# Binder Positions Facing ArdR: Worked Questions

The target is the antirestriction protein ArdR from Gammaproteobacteria, possibly one domain of it.

Target sequence: MTNLCEALRATANKWRKINQDHRGGIVMIWQGTVYGWKDSLRDASHERPGVFAVDETGHIFIAAGGDDYNGAKGWVAADLDKQ

Starting nanobody, numbered sequentially like the target: EVQLQASGGGLVQAGGSLRLSCAASGSLKGYNEFAWYRQSPGKERELVAKSLYGVTAYADSVKGRFTISNDAAKNTVDLQMNSLKPEDTAVYYCNAGKVRFNSGLEVTSSVWGQGTQVTVSS

Predicted starting complex, target first:
């Protein structure tokens, strides 16, 4: 089975190939689709809980806590348990 | 806690399509992990498709042929099955979960639907 980490990394890598002027930072993914990029892992409260972030090295984070109105409480490393 | 009800199984010829649907008895608000499993006689149950916060993954044997989706408005989790093969014959089960991330992934709730039989004739 293709695991979820592989799916997220593939999605982010595809976006970065098209957007080579956006180096570093994090690619933000909502419901499997890239919607934005930030130059660093910051401002989780601007994002909905459940947004994934993928950095340039393939580390995966999720916007955790909070709610849709207030945004997430913070970025946390996505569980790296193997699928 | 919600109850899940799977439907859409049946008999179909190879090459055909079926759409399985898993309806929830109540709101799926807060449910962010969805999965379909299947089990053939004499074999272990296997994960067929999974969705976590809308990010999907599939078993290699069904990749490109099956699609998991959920519709919050309809309160359902579906599995579209195309290009069916006799090897896809199994009882299919749906599962929904509430997960959260702290220092790692934590499952806070998990519910299963009753199985629905899919039979693919050659």
């Amino acid at each position: 089975m293709t695991n979820l980490c592989e799916a997220l990394r593939a999605t982010a890598n595809k976006w970065r190939k098209i957007n080579q002027d956006h180096r570093g930072g994090i690619v933000m993914i909502w419901q499997g689709t890239v919607y934005g990029w930030k130059d660093s892992l910051r401002d989780a409260s601007h994002e909905r809980p459940g947004v994934f972030a993928v950095d340039e090295t393939g580390h995966i984070f999720i916007a955790a806590g909070g709610d849709d109105y207030n945004g997430a409480k913070g970025w946390v490393a996505a569980d790296l348990d193997k699928q | 806690e919600v109850q899940l009800q799977a439907s859409g199984g049946g008999l179909v010829q190879a090459g055909g399509s079926l759409r399985l649907s898993c309806a929830a008895s109540g709101s799926l608000k807060g449910y962010n992990e969805f999965a379909w499993y299947r089990q053939s006689p004499g074999k272990e149950r296997e994960l067929v498709a999974k969705s976590l916060y809308g990010v999907t993954a599939y078993a290699d044997s069904v990749k490109g042929r099956f699609t998991i989706s959920n519709d919050a408005a309809k309160n359902t989790v579906d599995l579209q099955m195309n290009s069916l093969k006799p090897e896809d014959t199994a009882v299919y089960y749906c599962n929904a979960g509430k997960v959260r991330f702290n220092s790692g992934l934590e499952v806070t709730s998990s519910v299963w639907g009753q199985g629905t039989q899919v039979t693919v004739s050659s």

Structures and outcomes alike are computed, not measured: they are what a structure prediction model expects, and real binding may differ.

## CDR2 and CDR3 over the target's strands

Q: The working design is the starting nanobody. In CDR2, Y53 rests against the target's G50, F52 and I62, and A59 grazes M1. In CDR3, G104 has no steady contact. What do Y53->F, A59->S and G104->E do together?

A: The set is predicted to be harmful, so the starting nanobody stays. F53 keeps all three of Y53's contacts, S59 loses the graze on M1, and E104 comes only lightly near the target's K82. Opposite charges there might have been expected to help, so the contacts do not explain the loss.

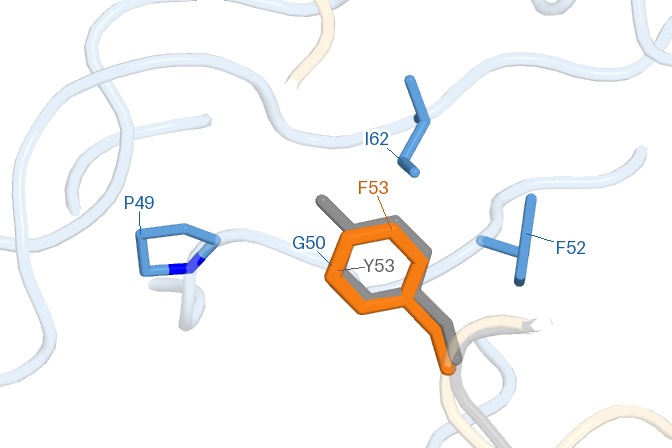
Y53->F near target residues P49, G50, F52 and I62, with the old side chain in gray, the new one in orange and the target in blue. Each close-up shows one of several predicted models, with close polar atoms joined by dashes; the text counts only contacts that most of the models share.

Q: In CDR3, N102 lightly meets the target's V76, L105 lightly meets D79, and E106 touches nothing steadily. What follows from N102->S, L105->I and E106->Y?

A: This design is strongly disfavored by the calculation and is dropped. The model no longer places the binder with confidence, so no new contacts can be read. Tyrosine is much bulkier than glutamate and may crowd the loop, but the three mutations cannot be separated.

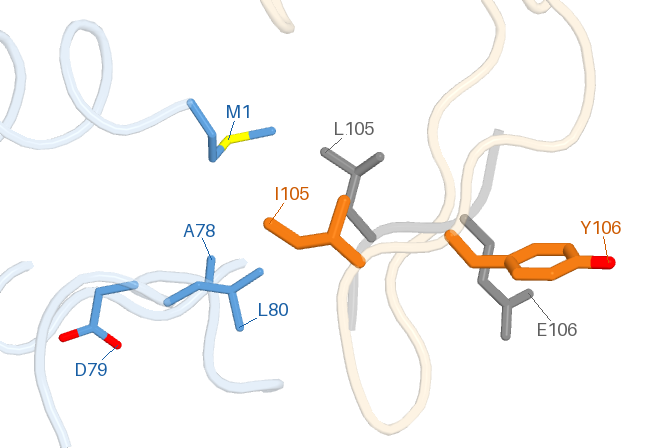
L105->I and E106->Y near target residues M1, A78, D79 and L80.

Q: From the same working design, N102 (lightly on the target's V76) and E106 (no steady contact) change again: N102->T and E106->R. Better or worse?

A: The pair is predicted to be harmful, and the working design stands. R106 now lies against the target's Q83, while T102 has no steady contact. A gained contact does not guarantee a gain overall, and nothing here shows which mutation costs more.

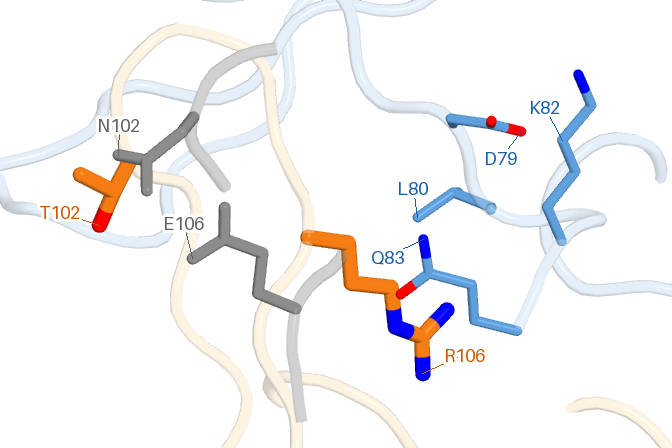
E106->R and N102->T near target residues D79, L80, K82 and Q83.

Q: Y53 covers the target's G50, F52 and I62, F101 in CDR3 sits on I62 and A78, and S110 touches nothing steadily. How does Y53->M, F101->I, S110->E fare?

A: The combination is predicted to be helpful and becomes the working design. M53 keeps F52 and I62. I101 holds I62, exchanges A78 for A64, and gains a backbone-to-backbone H-bond with the target's G65. Nearby, the K50 side chain H-bonds to the backbone of Q83, and L105 reaches L80. Smaller, still greasy side chains plausibly suit this nonpolar surface; E110 makes no steady contact, so its share is unknown.

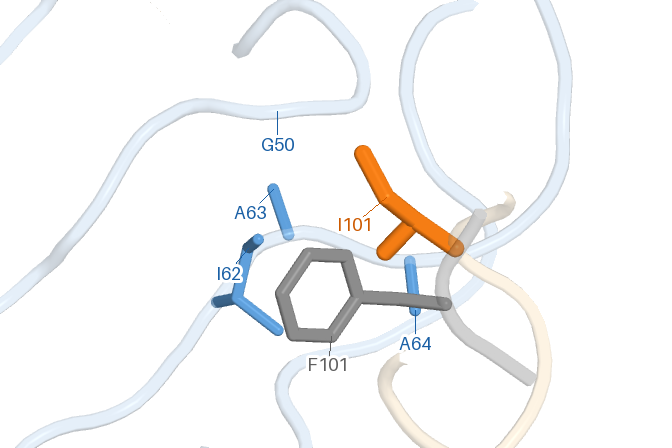
F101->I near target residues G50, I62, A63 and A64, with the old binder laid onto the new pose.

## The middle of CDR2 and position 102

Q: N32 in CDR1 has no steady contact, and N102 now brushes the target's A64, G65 and V76. What do N32->K and N102->T bring?

A: The pair is favored by the calculation and is carried forward. T102 forms a backbone-to-backbone H-bond with the target's G65. L105 gives up L80 for F52 and I62, while M53 regains G50 but loses I62, and K50 no longer rests on Q83. The new H-bond may help steady CDR3. K32 touches nothing steadily, so its part stays open, and N102->T was no rescue when paired with E106->R.

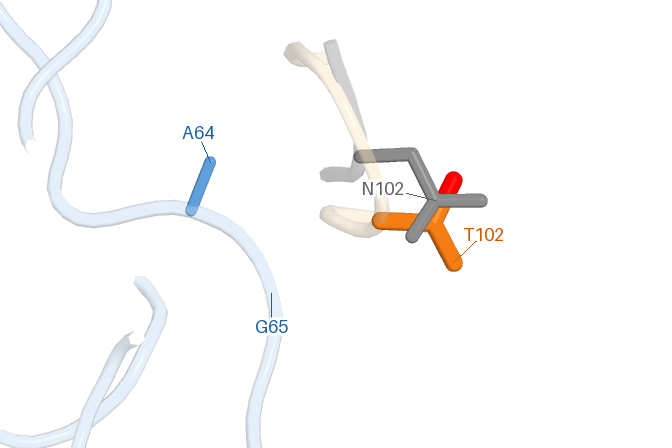
N102->T near target residues A64 and G65.

Q: M53 now lies on the target's G50 and F52, and T102 holds its backbone H-bond with G65. What if M53->Y and T102->S are made?

A: They are predicted to be harmful, and the working design is kept. Y53 touches G50 and I62 but not F52; S102 loses the H-bond and only skims V76; L105 also leaves I62. The weaker hold on G65 is a plausible cause, though the change at 53 could matter as much.

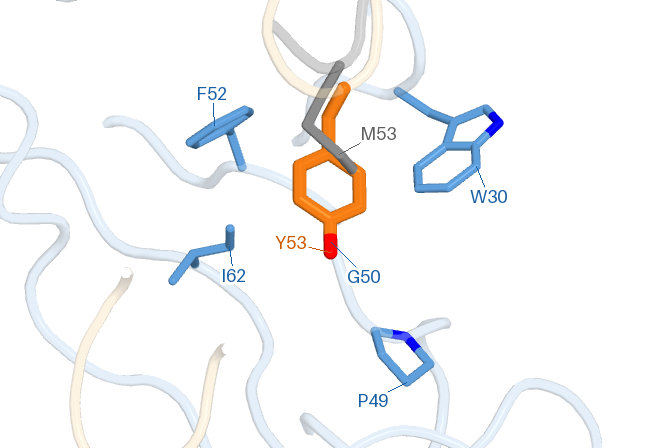
M53->Y near target residues W30, P49, G50, F52 and I62.

Q: M53 covers the target's G50 and F52, its neighbor G54 comes near Q31 and G32, and G104 lightly meets A64 and V76. What happens with M53->S, G54->L and G104->E?

A: The result is predicted to be severely harmful, and the mutations are discarded. The binder's placement becomes uncertain, leaving no contacts to interpret. Serine is small and polar, a likely poor substitute for methionine beside F52, but the other two mutations may share the blame.

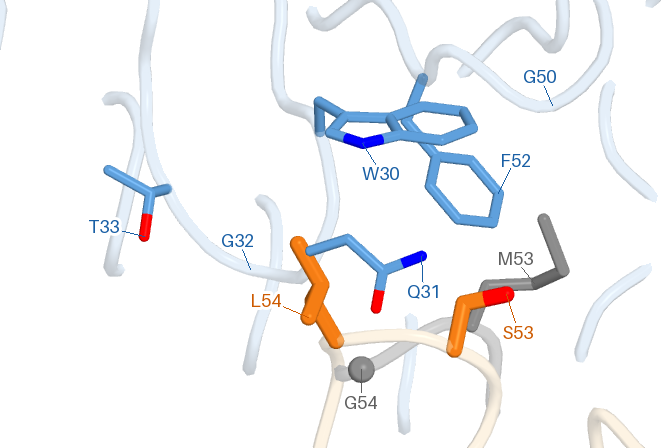
M53->S and G54->L laid onto the earlier design's pose, near target residues W30, Q31, G32, T33, G50 and F52.

Q: M53 (on the target's G50 and F52) and T102 (backbone H-bond with G65) change once more, now as M53->I with T102->S. Does it matter?

A: The pair is predicted to be harmless, about level with the working design, which stays. I53 keeps F52 but not G50, and S102 retains the backbone H-bond with G65. Isoleucine is nonpolar like methionine, which may be why the exchange is tolerated. Serine at 102 can evidently keep the H-bond in one setting and lose it in another.

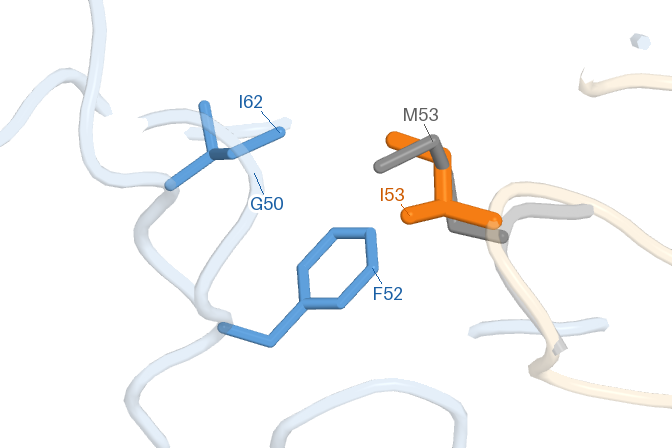
M53->I near target residues G50, F52 and I62.

## CDR2 at the first helix, CDR3 at G65

Q: L52 in CDR2 sits on L4 in the target's first helix, and G54 comes near the target's Q31 and G32. What is the effect of L52->P and G54->V?

A: This design is strongly disfavored by the calculation and goes no further. No reliable pose remains to examine. Proline stiffens a backbone and may distort CDR2, though valine at 54 could also contribute.

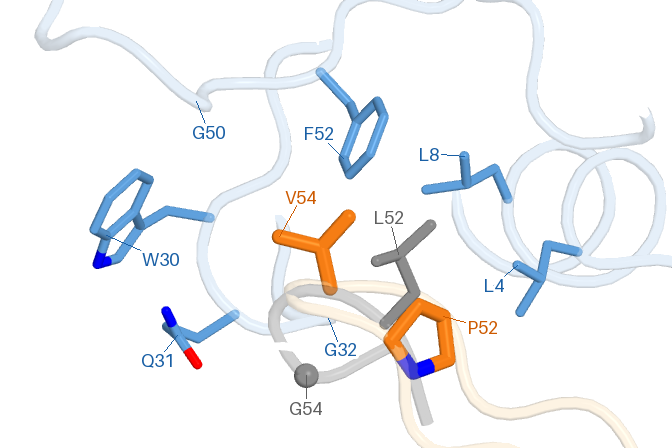
L52->P and G54->V laid onto the earlier design's pose, near target residues L4, L8, W30, Q31, G32, G50 and F52.

Q: T102 holds the target's G65 by a backbone H-bond, and G104 lightly meets A64 and V76. What do T102->G and G104->T do?

A: They are predicted to be harmful, so the working design remains. G102 only skims A64 and V76, T104 has no steady contact, and I101 loses its own backbone H-bond with G65. In return L52 reaches Q83, and L105 touches L80 and H-bonds to Q83 through its backbone. Glycine's flexibility may loosen the loop at G65, and the new contacts evidently do not compensate.

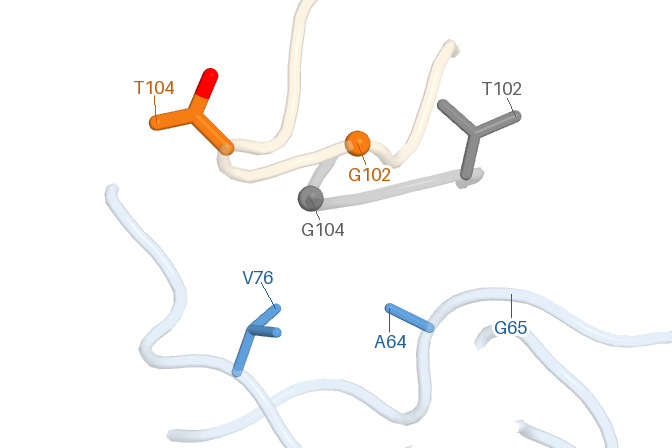
T102->G and G104->T near target residues A64, G65 and V76.

Q: L52 rests on the target's L4, and T102 keeps its backbone H-bond with G65. How do L52->H and T102->P perform?

A: The pair is predicted to be very harmful and is rejected. The complex is not placed confidently, so the fate of these contacts is unknown. Proline lacks a backbone N-H, which may handicap a position that relies on backbone H-bonding; histidine's more polar ring at 52 is a second suspect.

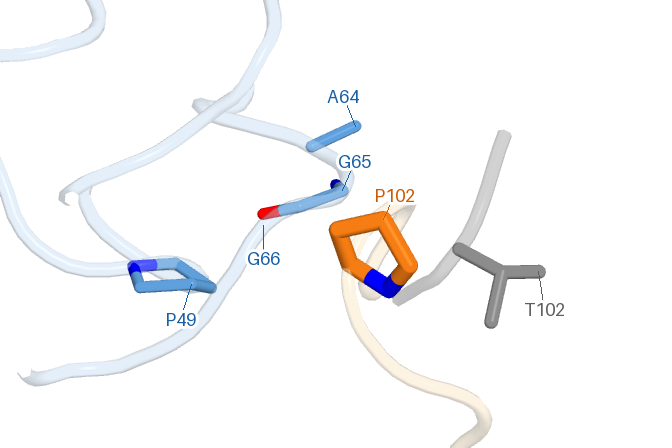
T102->P laid onto the earlier design's pose, near target residues P49, A64, G65 and G66.

## CDR1, CDR2 and the span of CDR3

Q: E33 in CDR1 and R100 in CDR3 have no steady target contact. Can E33->L and R100->S matter?

A: They are predicted to be helpful, and the result is the new working design. Neither L33 nor S100 touches the target steadily, yet L52 and V55 now reach L80, and I101 trades A64 for P49. Any benefit must be indirect, perhaps through loop packing once two charges are gone; the contacts alone do not explain it.

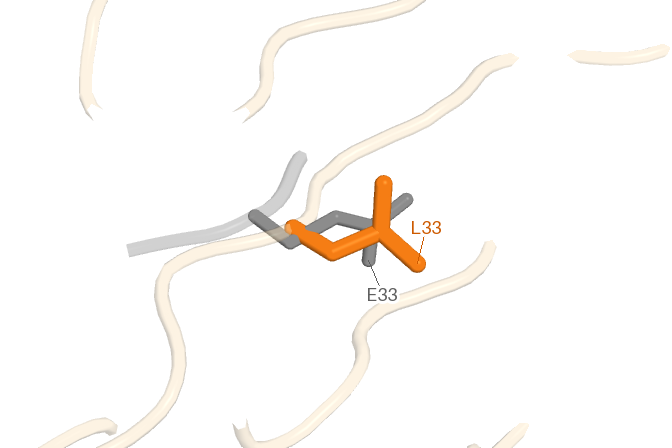
E33->L, with no target residue close enough to be drawn.

Q: T56 in CDR2 lightly meets the target's L4 and A7. I101 sits on P49 and I62 and H-bonds backbone to backbone with G65, while E110 is free of steady contact. What of T56->P, I101->L and E110->R?

A: The trio is strongly disfavored by the calculation and is not kept. The model loses confidence in the pose. Leucine is as greasy as isoleucine but differently branched, so its fit may suffer; proline at 56 is just as plausible a culprit.

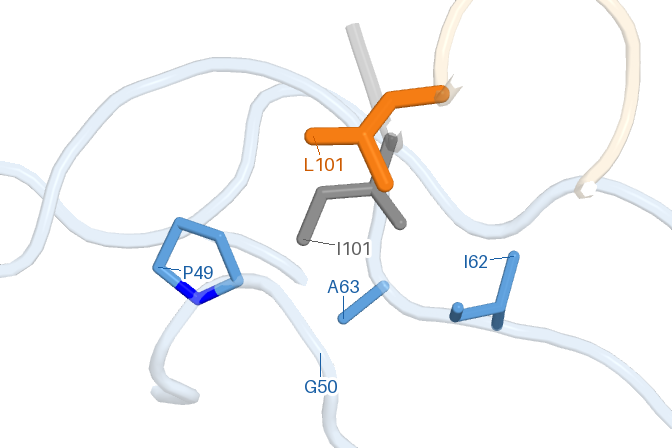
I101->L laid onto the earlier design's pose, near target residues P49, G50, I62 and A63.

Q: Y58 in CDR2 lightly meets the target's M1 and T2, and G104 grazes I62, A64 and V76. What do Y58->W and G104->V change?

A: The pair is predicted to be severely harmful, and the working design holds. W58 gains a backbone-to-backbone H-bond with T2, and the K50 side chain H-bonds to the backbone of Q83. But V104 has no steady contact, L52 and V55 both lose L80, and L105 loses A78. The added bulk may shift the loops off this greasy patch.

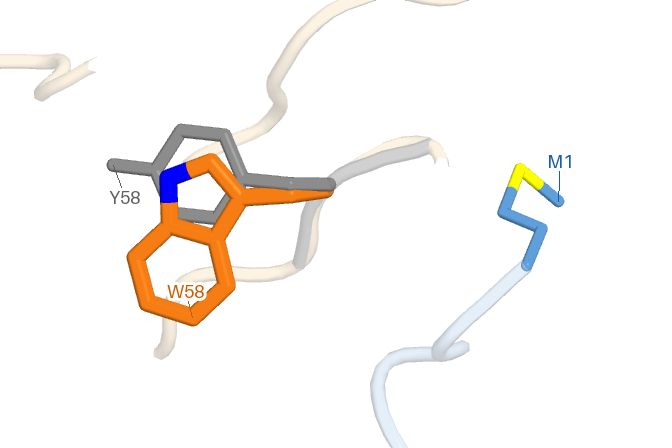
Y58->W near target residue M1.

## CDR2 and CDR3 at the edges of the patch

Q: G54 comes near the target's Q31 and G32; I101 covers P49 and I62 and holds G65 by a backbone H-bond. What do G54->S and I101->T do?

A: They are predicted to be harmless, with no clear change, so the working design is retained. S54 settles against Q31, while T101 keeps the G65 H-bond but loses P49 and I62. The polar contact at Q31 may offset the lost greasy ones.

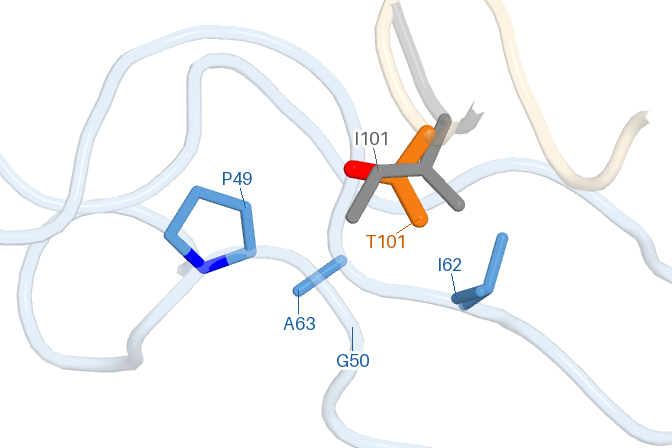
I101->T near target residues P49, G50, I62 and A63.

Q: K50 lies along the target's L4, and L52 touches L4 and L80. What happens with K50->Y and L52->S?

A: This design is predicted to be very harmful and is set aside. Its pose is too uncertain to read. Serine offers little nonpolar surface to two leucines, a likely weakness, but tyrosine at 50 is not cleared.

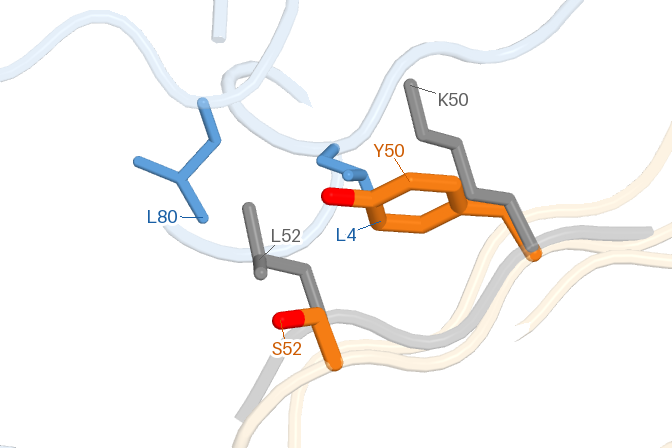
K50->Y and L52->S laid onto the earlier design's pose, near target residues L4 and L80.

## The finished interface

The best design is therefore the one set by E33->L and R100->S, which also carries N32->K, Y53->M, F101->I, N102->T and S110->E. It is predicted to be far better than the starting nanobody.

Final sequence: EVQLQASGGGLVQAGGSLRLSCAASGSLKGYKLFAWYRQSPGKERELVAKSLMGVTAYADSVKGRFTISNDAAKNTVDLQMNSLKPEDTAVYYCNAGKVSITSGLEVTSEVWGQGTQVTVSS

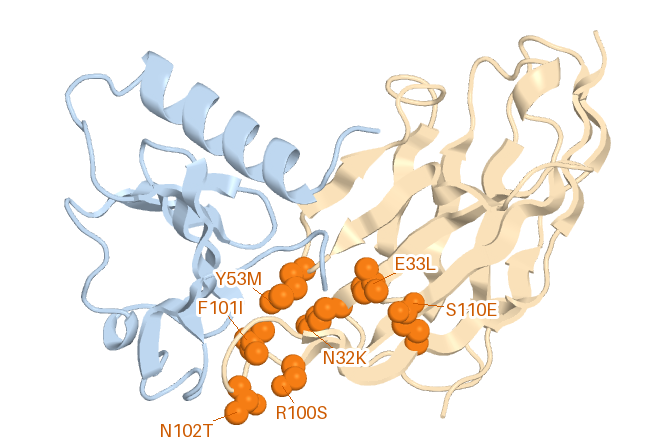
The whole final complex, with the target in pale blue, the binder in pale orange and the side chains that differ from the start as orange spheres.

## What this target wants from a binder

The predictions favor a nonpolar CDR2 surface: L52 on the target's L4 and L80, M53 on G50, F52 and I62, and V55 on L8, F52 and L80. Keep leucine at 52, since proline, histidine and serine there all appear in strongly disfavored pairs. At 53, methionine does best and isoleucine looks tolerable; serine appears only in a failed set.

In CDR3, I101 and L105 supply greasy contacts, while the backbones of I101 and T102 hold G65. Threonine at 101 was harmless alongside G54->S. At 102, threonine is the safest choice, serine gives mixed results, and glycine and proline appear only in losing pairs.

Small residues suit 54 and 104: serine is tolerated at 54, but larger side chains at either position appear only in losing sets. Avoid proline at 52, 56 and 102. Most mutations were tested together, so these are leanings, not isolated effects.